# Shaping a helical minibinder against ketosteroid isomerase

The starting design was a minibinder of 63 residues, built from two helices, for which no reliable position could be found on its target, a bacterial ketosteroid isomerase. Every structure and binding outcome described here was predicted by computation rather than measured.

Target sequence: MSEHSNAPETERAPADAVRRYYRLVDDGDVGGLIQLFEPTAEYHRPGYDKLTGHDELERFYREERVIESGRHTIRGLVTADREVAVQGEFRGILRDGRKASVEFADFFTVTPAGRFSRRKTFFYTPLV

Starting binder sequence: MRRREERRLREAIEFLREMIRMLRRQAEKARERGDEEGEKLVRELIRMAIRILRKVKKMLEEL

Backbone model:
């Protein structure tokens, strides 16, 4: 895993927000992770309807996500201006009890306030 | 100082190039199986990665 701790502050802050997102989602802290998103934020997973705003995001994370628990490992992270590209791996347990291991690409847009205005995710392998 | 930033940017470029290569393989797989929606979505992610790559290359050129 590559980290860019020597990056300028304007690039370090967006990257830190993204790392905090993965910690909070792995901890199951839905209330905390929702606060990382702007009230008008959009989350798009190709193949699914776009989620807009805190109510839809909270419903997704509490009720619709197929993941019971798990851990995201960041394999690489690059920030340019206020956009962050992540490649990583998720390992976890699905709500039906099966184990899952998937690679993903994740793209965040971070506002000057340090919150996400947009997230897009692509899983290289399907969650089974 | 400048050498550290140059190394950081070059490493970011290589990371983005690898991500684009992986996404292009996924787009080709989608095309080969006739998955037009999947190919379109993956190509959108490729465009986002290329845009970020261009920004990083510009930052390197301006050192």
């Amino acid at each position: 895993m590559s980290e860019h701790s020597n990056a300028p502050e304007t690039e370090r802050a967006p990257a830190d927000a993204v790392r905090r997102y993965y910690r909070l989602v792995d901890d199951g802290d839905v209330g905390g992770l929702i606060q990382l998103f702007e009230p008008t934020a959009e989350y798009h997973r190709p193949g699914y309807d776009k989620l807009t705003g805190h109510d839809e995001l909270e419903r997704f994370y509490r009720e619709e996500r197929v993941i019971e628990s798990g851990r995201h490992t960041i394999r690489g992270l690059v920030t340019a201006d206020r956009e962050v590209a992540v490649q990583g791996e998720f390992r976890g347990i699905l709500r039906d009890g099966r184990k899952a291991s998937v690679e993903f690409a994740d793209f965040f847009t971070v506002t000057p306030a340090g919150r996400f205005s947009r997230r897009k995710t692509f899983f290289y392998t399907p969650l089974v | 100082m400048r050498r550290r930033e140059e190394r950081r940017l070059r490493e970011a470029i290589e990371f983005l190039r690898e991500m684009i290569r992986m996404l292009r393989r996924q787009a080709e797989k989608a095309r080969e199986r006739g998955d037009e929606e999947g190919e379109k979505l993956v190509r959108e992610l490729i465009r986002m990665a290329i845009r970020i790559l261009r920004k990083v290359k510009k930052m390197l050129e301006e050192l």

Each step introduced substitutions into the working design, the best binder up to that point, and was judged against it.

## Hydrophobic positions on the two helices

The first step changed binder Leu45 to Trp in the second helix, where no contacts could yet be assigned. Predicted affinity was essentially unchanged. The larger aromatic side chain did not settle the binder on the target, and leucine was kept.

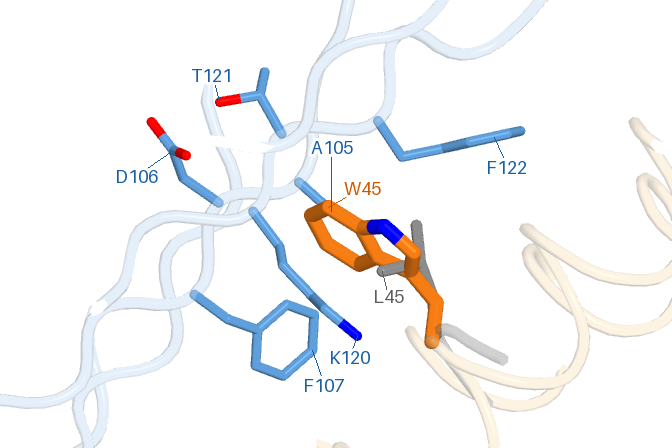
Binder Leu45 to Trp, with the old side chain in gray, the new one in orange and target residues, including Phe107, Lys120 and Phe122, in blue. These views use one predicted model apiece and draw its polar contacts as dashes; only those that persist from model to model count as bonds in the text.

In the first helix, binder Ala12, also without known partners, was changed to Ile. Predicted affinity decreased. The binder's placement remained uncertain, so no contact explained the loss.

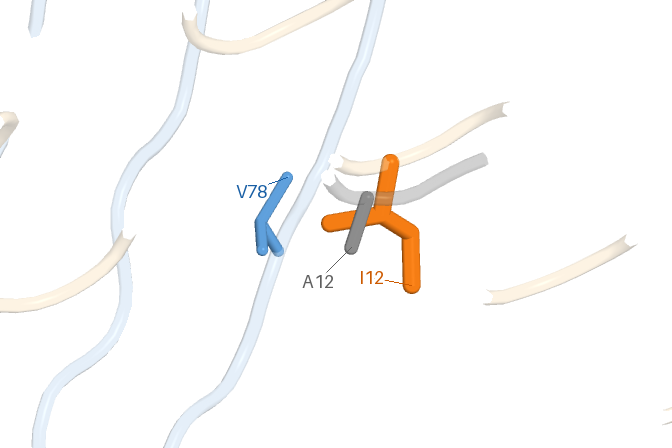
Binder Ala12 to Ile, beside target Val78.

Binder Leu45 was next changed to Asp, which was predicted to weaken binding. Again no dependable pose emerged, but since tryptophan had been tolerated, the position may suit a hydrophobic side chain better than a charged one.

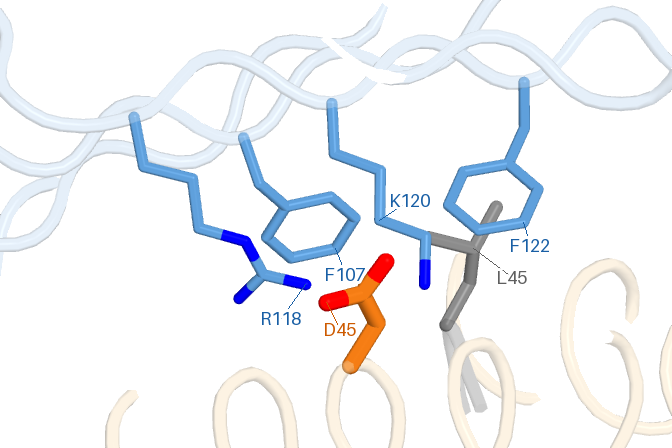
Binder Leu45 to Asp, with target Phe107, Arg118, Lys120 and Phe122.

Further along the second helix, binder Ile52, whose contacts were equally undefined, became Tyr. Predicted affinity was lower. The complex was too uncertain to show why, and the starting sequence remained the working design.

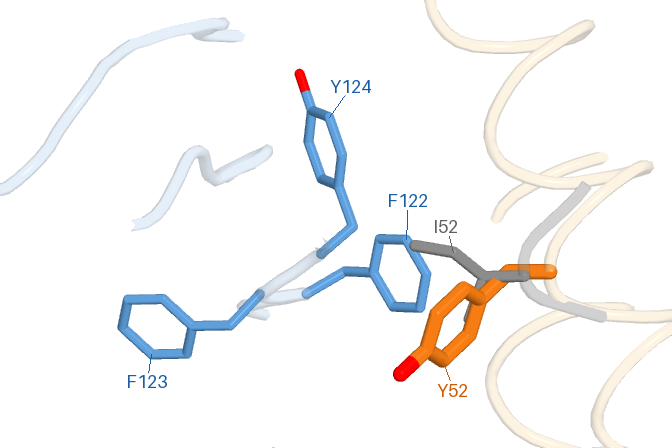
Binder Ile52 to Tyr near target Phe122, Phe123 and Tyr124, with the old binder laid onto the new pose.

The next step paired Arg4 to Glu with Met19 to Leu in the first helix of the still unplaced binder. The modelled interface improved, and both substitutions were carried forward. The binder now took a defined position on the target's strands, with Leu19 against target Gln87 and Phe107, while Glu4 made no lasting contact. Leucine, less flexible than methionine, may have helped seat the helix, although its effect was not isolated.

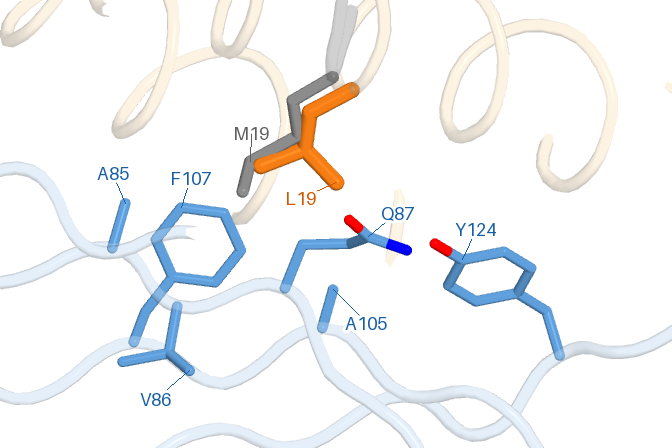
Binder Met19 to Leu, among target residues including Gln87, Phe107 and Tyr124.

## The strand surface around target Phe107

Binder Leu19 to Ala was combined with Met48 to Ile. Both old residues touched target Phe107, and Leu19 also reached target Gln87. Predicted affinity decreased sharply, and the binder lost its defined position. Alanine probably left a gap where leucine had packed, but this step alone could not separate the two substitutions.

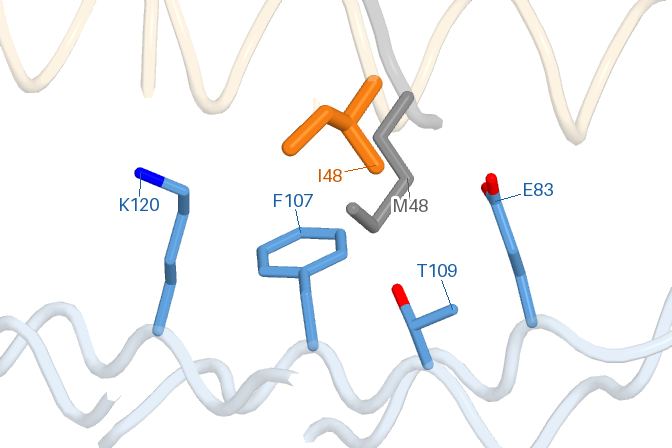
Binder Met48 to Ile, with target Glu83, Phe107, Thr109 and Lys120.

Binder Met48, resting on target Phe107, was then changed alone to Tyr. This was expected to reduce affinity. No reliable pose remained, perhaps because a rigid ring with a polar hydroxyl could not fit where flexible methionine had lain.

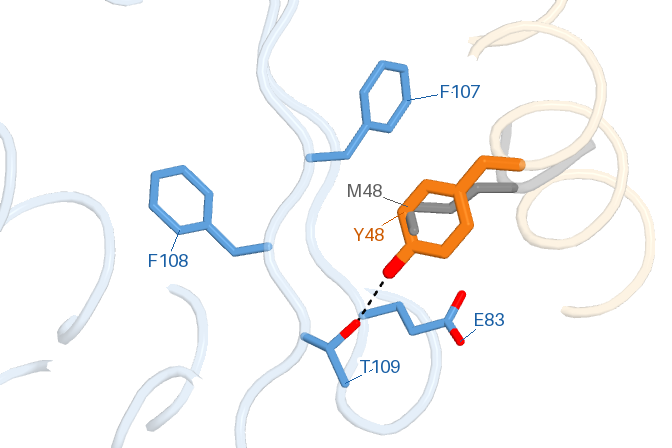
Binder Met48 to Tyr, near target Glu83, Phe107 and Thr109.

Binder Leu45 to Ile and Arg51 to Lys came together. Leu45 lay against target Phe107, Lys120 and Phe122, while Arg51 formed a salt bridge with target Glu83. The modelled interface deteriorated, and the binder could no longer be placed with confidence. Both substitutions preserved chemical character, which pointed to shape: isoleucine's branching near the backbone, lysine's shorter reach, or both.

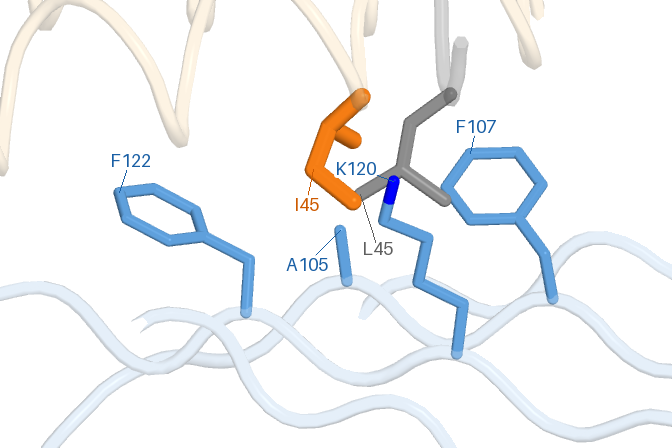
Binder Leu45 to Ile, with target Ala105, Phe107, Lys120 and Phe122.

The following step changed binder Arg2 to Ala, Glu44 to Gln and Ile52 to Arg. Arg2 had no consistent partner, Glu44 paired with target Lys120, and Ile52 lay against target Glu83. Predicted affinity was much lower, and the working design stayed as it was. The variant had no clear pose; neutralizing a salt bridge and putting a long, charged side chain at a packing position were both plausible causes.

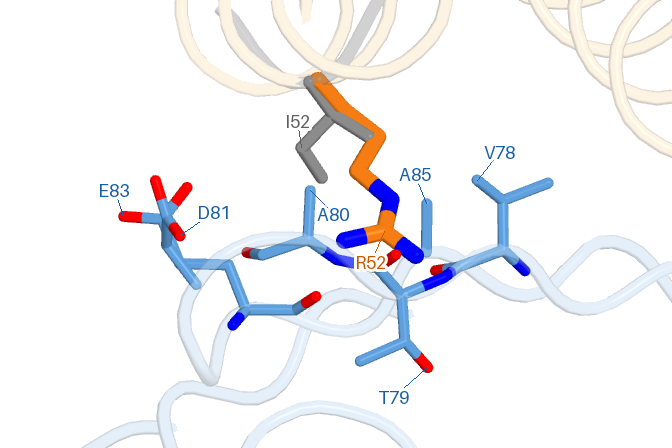
Binder Ile52 to Arg near target Val78, Ala80, Asp81 and Glu83, with the variant laid onto the earlier design's pose.

## The neighborhood of target Lys120

Binder Leu41, which touched target His44, Arg45, Pro46 and Lys120, was changed to Tyr. The substitution was predicted to strengthen binding greatly and entered the working design. Tyrosine kept those contacts, added packing against target Thr121 and Phe122, and hydrogen bonded to the backbone of target His44 and Thr121. Elsewhere, binder Arg8, Phe15 and Glu44 gained packing against target Ala7, Ala85 and Lys120, respectively. The site apparently suited a broad ring carrying a hydroxyl able to engage the target's main chain.

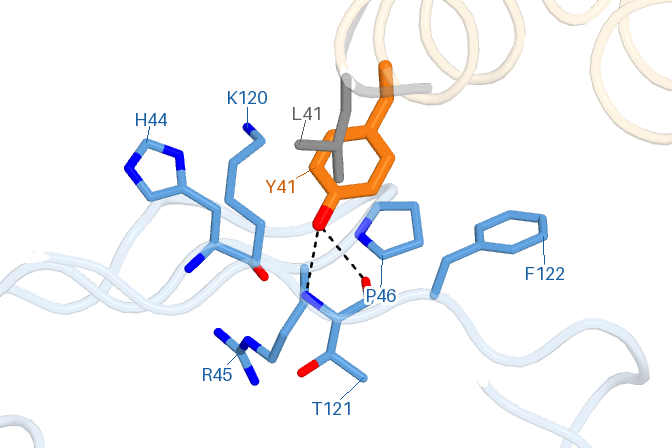
Binder Leu41 to Tyr, with target His44, Pro46, Lys120, Thr121 and Phe122.

Binder Glu44, which lay along target Lys120 and formed a salt bridge with it, was changed to Leu. Predicted affinity decreased steeply. Leucine only grazed the lysine, binder Tyr41 lost its own packing there, and binder Leu23 parted from target Phe107. The charge pair therefore seemed to support the surrounding contacts in a way that a hydrophobic side chain could not.

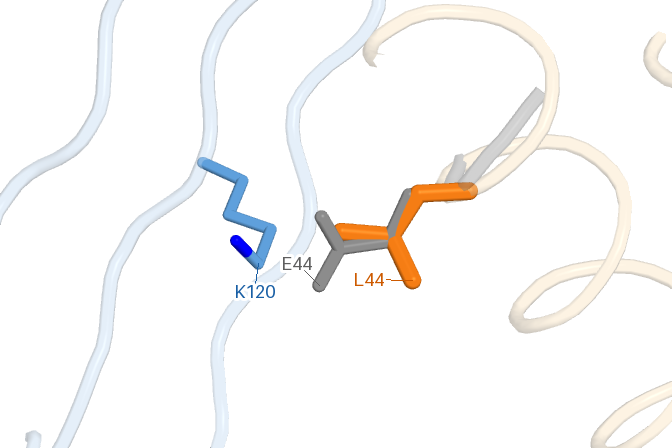
Binder Glu44 to Leu, beside target Lys120.

## The target's terminal segments and adjoining strands

One step combined binder Glu5 to Arg, Met22 to Glu and Met48 to Ile. Glu5 had only brushed target Pro8, Met22 touched target Tyr124, and Met48 now contacted target Phe107 and Lys120. Predicted affinity was higher, and all three were retained. Arg5 packed against target Pro8 and formed a salt bridge with target Glu11, which binder Arg8 relinquished. Glu22 and Ile48 kept their predecessors' partners, and binder Lys55 gained a salt bridge with target Glu83. Better charge pairing may have contributed, though no substitution was isolated. The tolerance of Ile48 here suggested that Leu19 to Ala had driven the earlier loss.

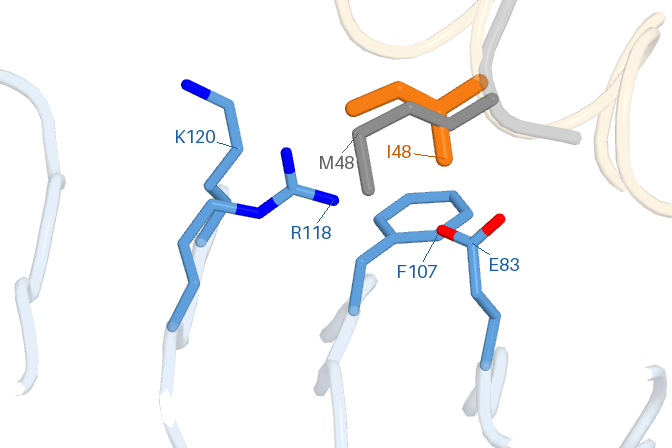
Binder Met48 to Ile, with target Glu83, Phe107, Arg118 and Lys120.

Binder Arg8, hydrogen bonded to the backbone of target Glu3, was changed to Tyr, and binder Ala12, against target Val78, to Arg. Predicted affinity held about level, and neither was adopted. Tyr8 rested on target His4, while Arg12 kept the Val78 contact and bonded to the backbone of target Leu77. These gains may have been offset as binder Arg5 left target Pro8 and binder Lys55 lost its bridge to target Glu83.

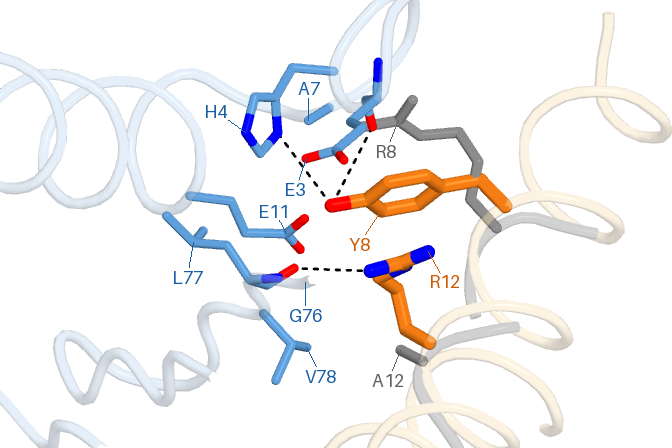
Binder Arg8 to Tyr and Ala12 to Arg, near target Glu3, His4, Leu77 and Val78.

Binder Ala12 to Ile was then paired with Glu44 to Pro, at positions touching target Val78 and Lys120, respectively. The modelled interface deteriorated severely. Ile12 still met Val78, but Pro44 scarcely reached Lys120, the binder shifted, and its Arg5 lost hold of target Pro8 and Glu11. Proline removed the salt bridge and probably distorted the helix, although Ile12, unfavorable earlier on its own, may have shared the cost.

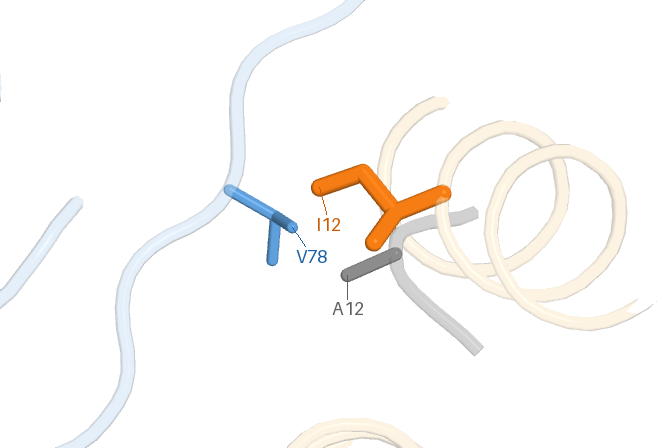
Binder Ala12 to Ile, next to target Val78.

Binder Gln26, lying against target Phe122 and Tyr124, was changed to Glu. Little change in affinity was expected, and glutamine stayed. The similarly shaped glutamate preserved both contacts and added a hydrogen bond to target Thr125. Meanwhile target Gln87 gained a hydrogen bond from binder Glu22 but lost the packing of binder Leu19, suggesting an even exchange.

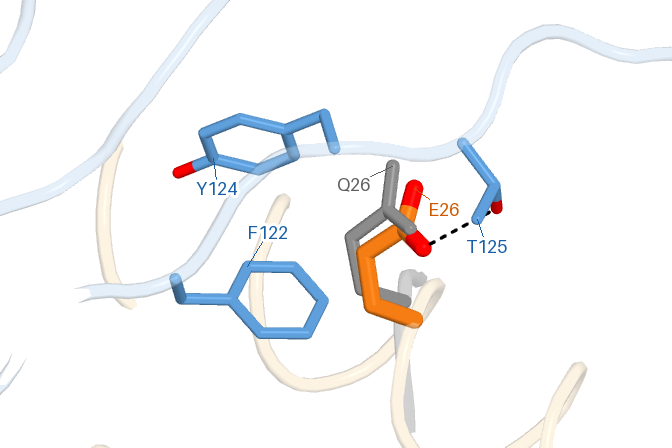
Binder Gln26 to Glu, with target Phe122, Tyr124 and Thr125.

Binder Val42 to Gln accompanied Glu44 to Asp, replacing residues that met target Phe122 and Lys120, respectively. The pair was predicted to weaken binding. Gln42 still touched Phe122, but Asp44 made no salt bridge, and binder Phe15 and Leu16 lifted from target Val78 even as binder Leu19 gained partners. Aspartate was probably too short despite its charge, though a cost from the polar Gln42 could not be excluded.

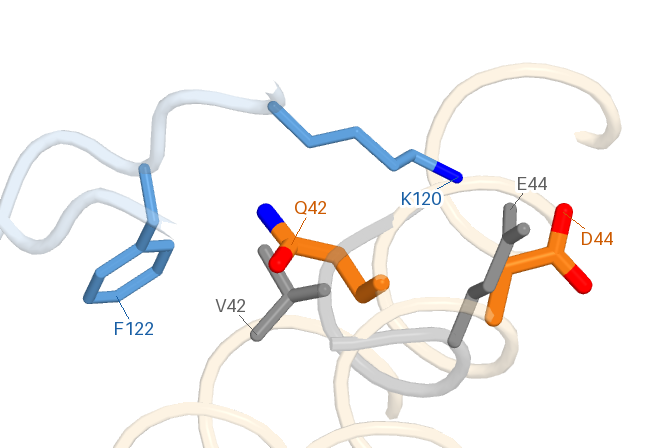
Binder Glu44 to Asp and Val42 to Gln, with target Lys120 and Phe122.

Another step changed binder Arg8 to Glu, Ala12 to Asp and Glu18 to Arg. Arg8 bonded to the backbone of target Glu3, Ala12 touched target Val78, and Glu18 had no regular partner. Predicted affinity remained much the same, so the working design was kept. Glu8 hydrogen bonded to target Asn6 and the backbone of target Ser5, Asp12 bonded to target His4, and Arg18 stayed free. Such bonds near the target's N terminus, probably mobile and exposed to water, may be worth little.

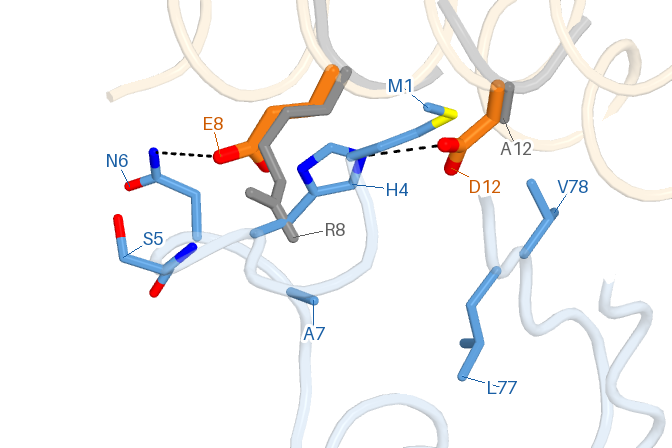
Binder Arg8 to Glu and Ala12 to Asp, near target His4, Ser5, Asn6 and Val78.

## The interface as a whole

The best design carried Arg4 to Glu, Glu5 to Arg, Met19 to Leu, Met22 to Glu, Leu41 to Tyr and Met48 to Ile. Its predicted affinity was far higher than that of the start, and its interface was modelled with confidence.

Final binder sequence: MRRERERRLREAIEFLRELIRELRRQAEKARERGDEEGEKYVRELIRIAIRILRKVKKMLEEL

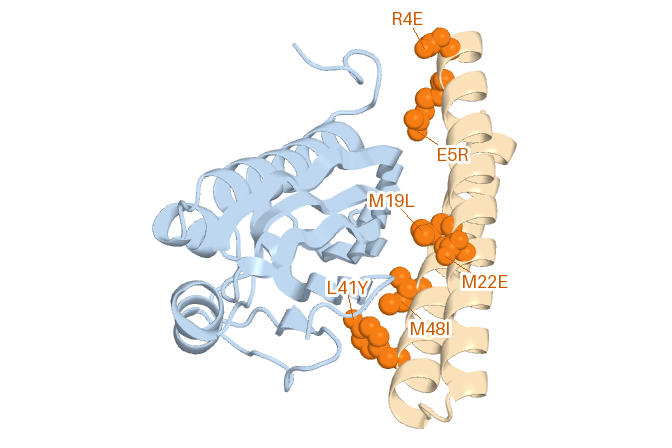
The final complex, with the target in pale blue, the binder in pale orange and side chains that differ from the start as orange spheres.

The predictions favored a hydrophobic face laid across the target's strands, with binder Phe15 and Leu16 on target Val78, and binder Leu19, Leu23, Leu45, Ile48 and Ile52 around target Phe107. The clearest individual preferences were for tyrosine at binder position 41, combining ring packing with backbone hydrogen bonds, and glutamate at 44, with both the charge and the length to reach target Lys120. At the margins, basic side chains met acidic ones: binder Arg5 paired with target Glu11, and binder Arg51 and Lys55 with target Glu83.

Binder positions 8, 18 and 26 tolerated the changes tried without predicted benefit, as did position 12 except for isoleucine. The predictions disfavored aspartate at 45 and tyrosine at 48 or 52, along with combinations that shortened Leu19, put isoleucine at 45 or placed arginine at 52. Every variant that gave up binder Glu44 had lower predicted affinity.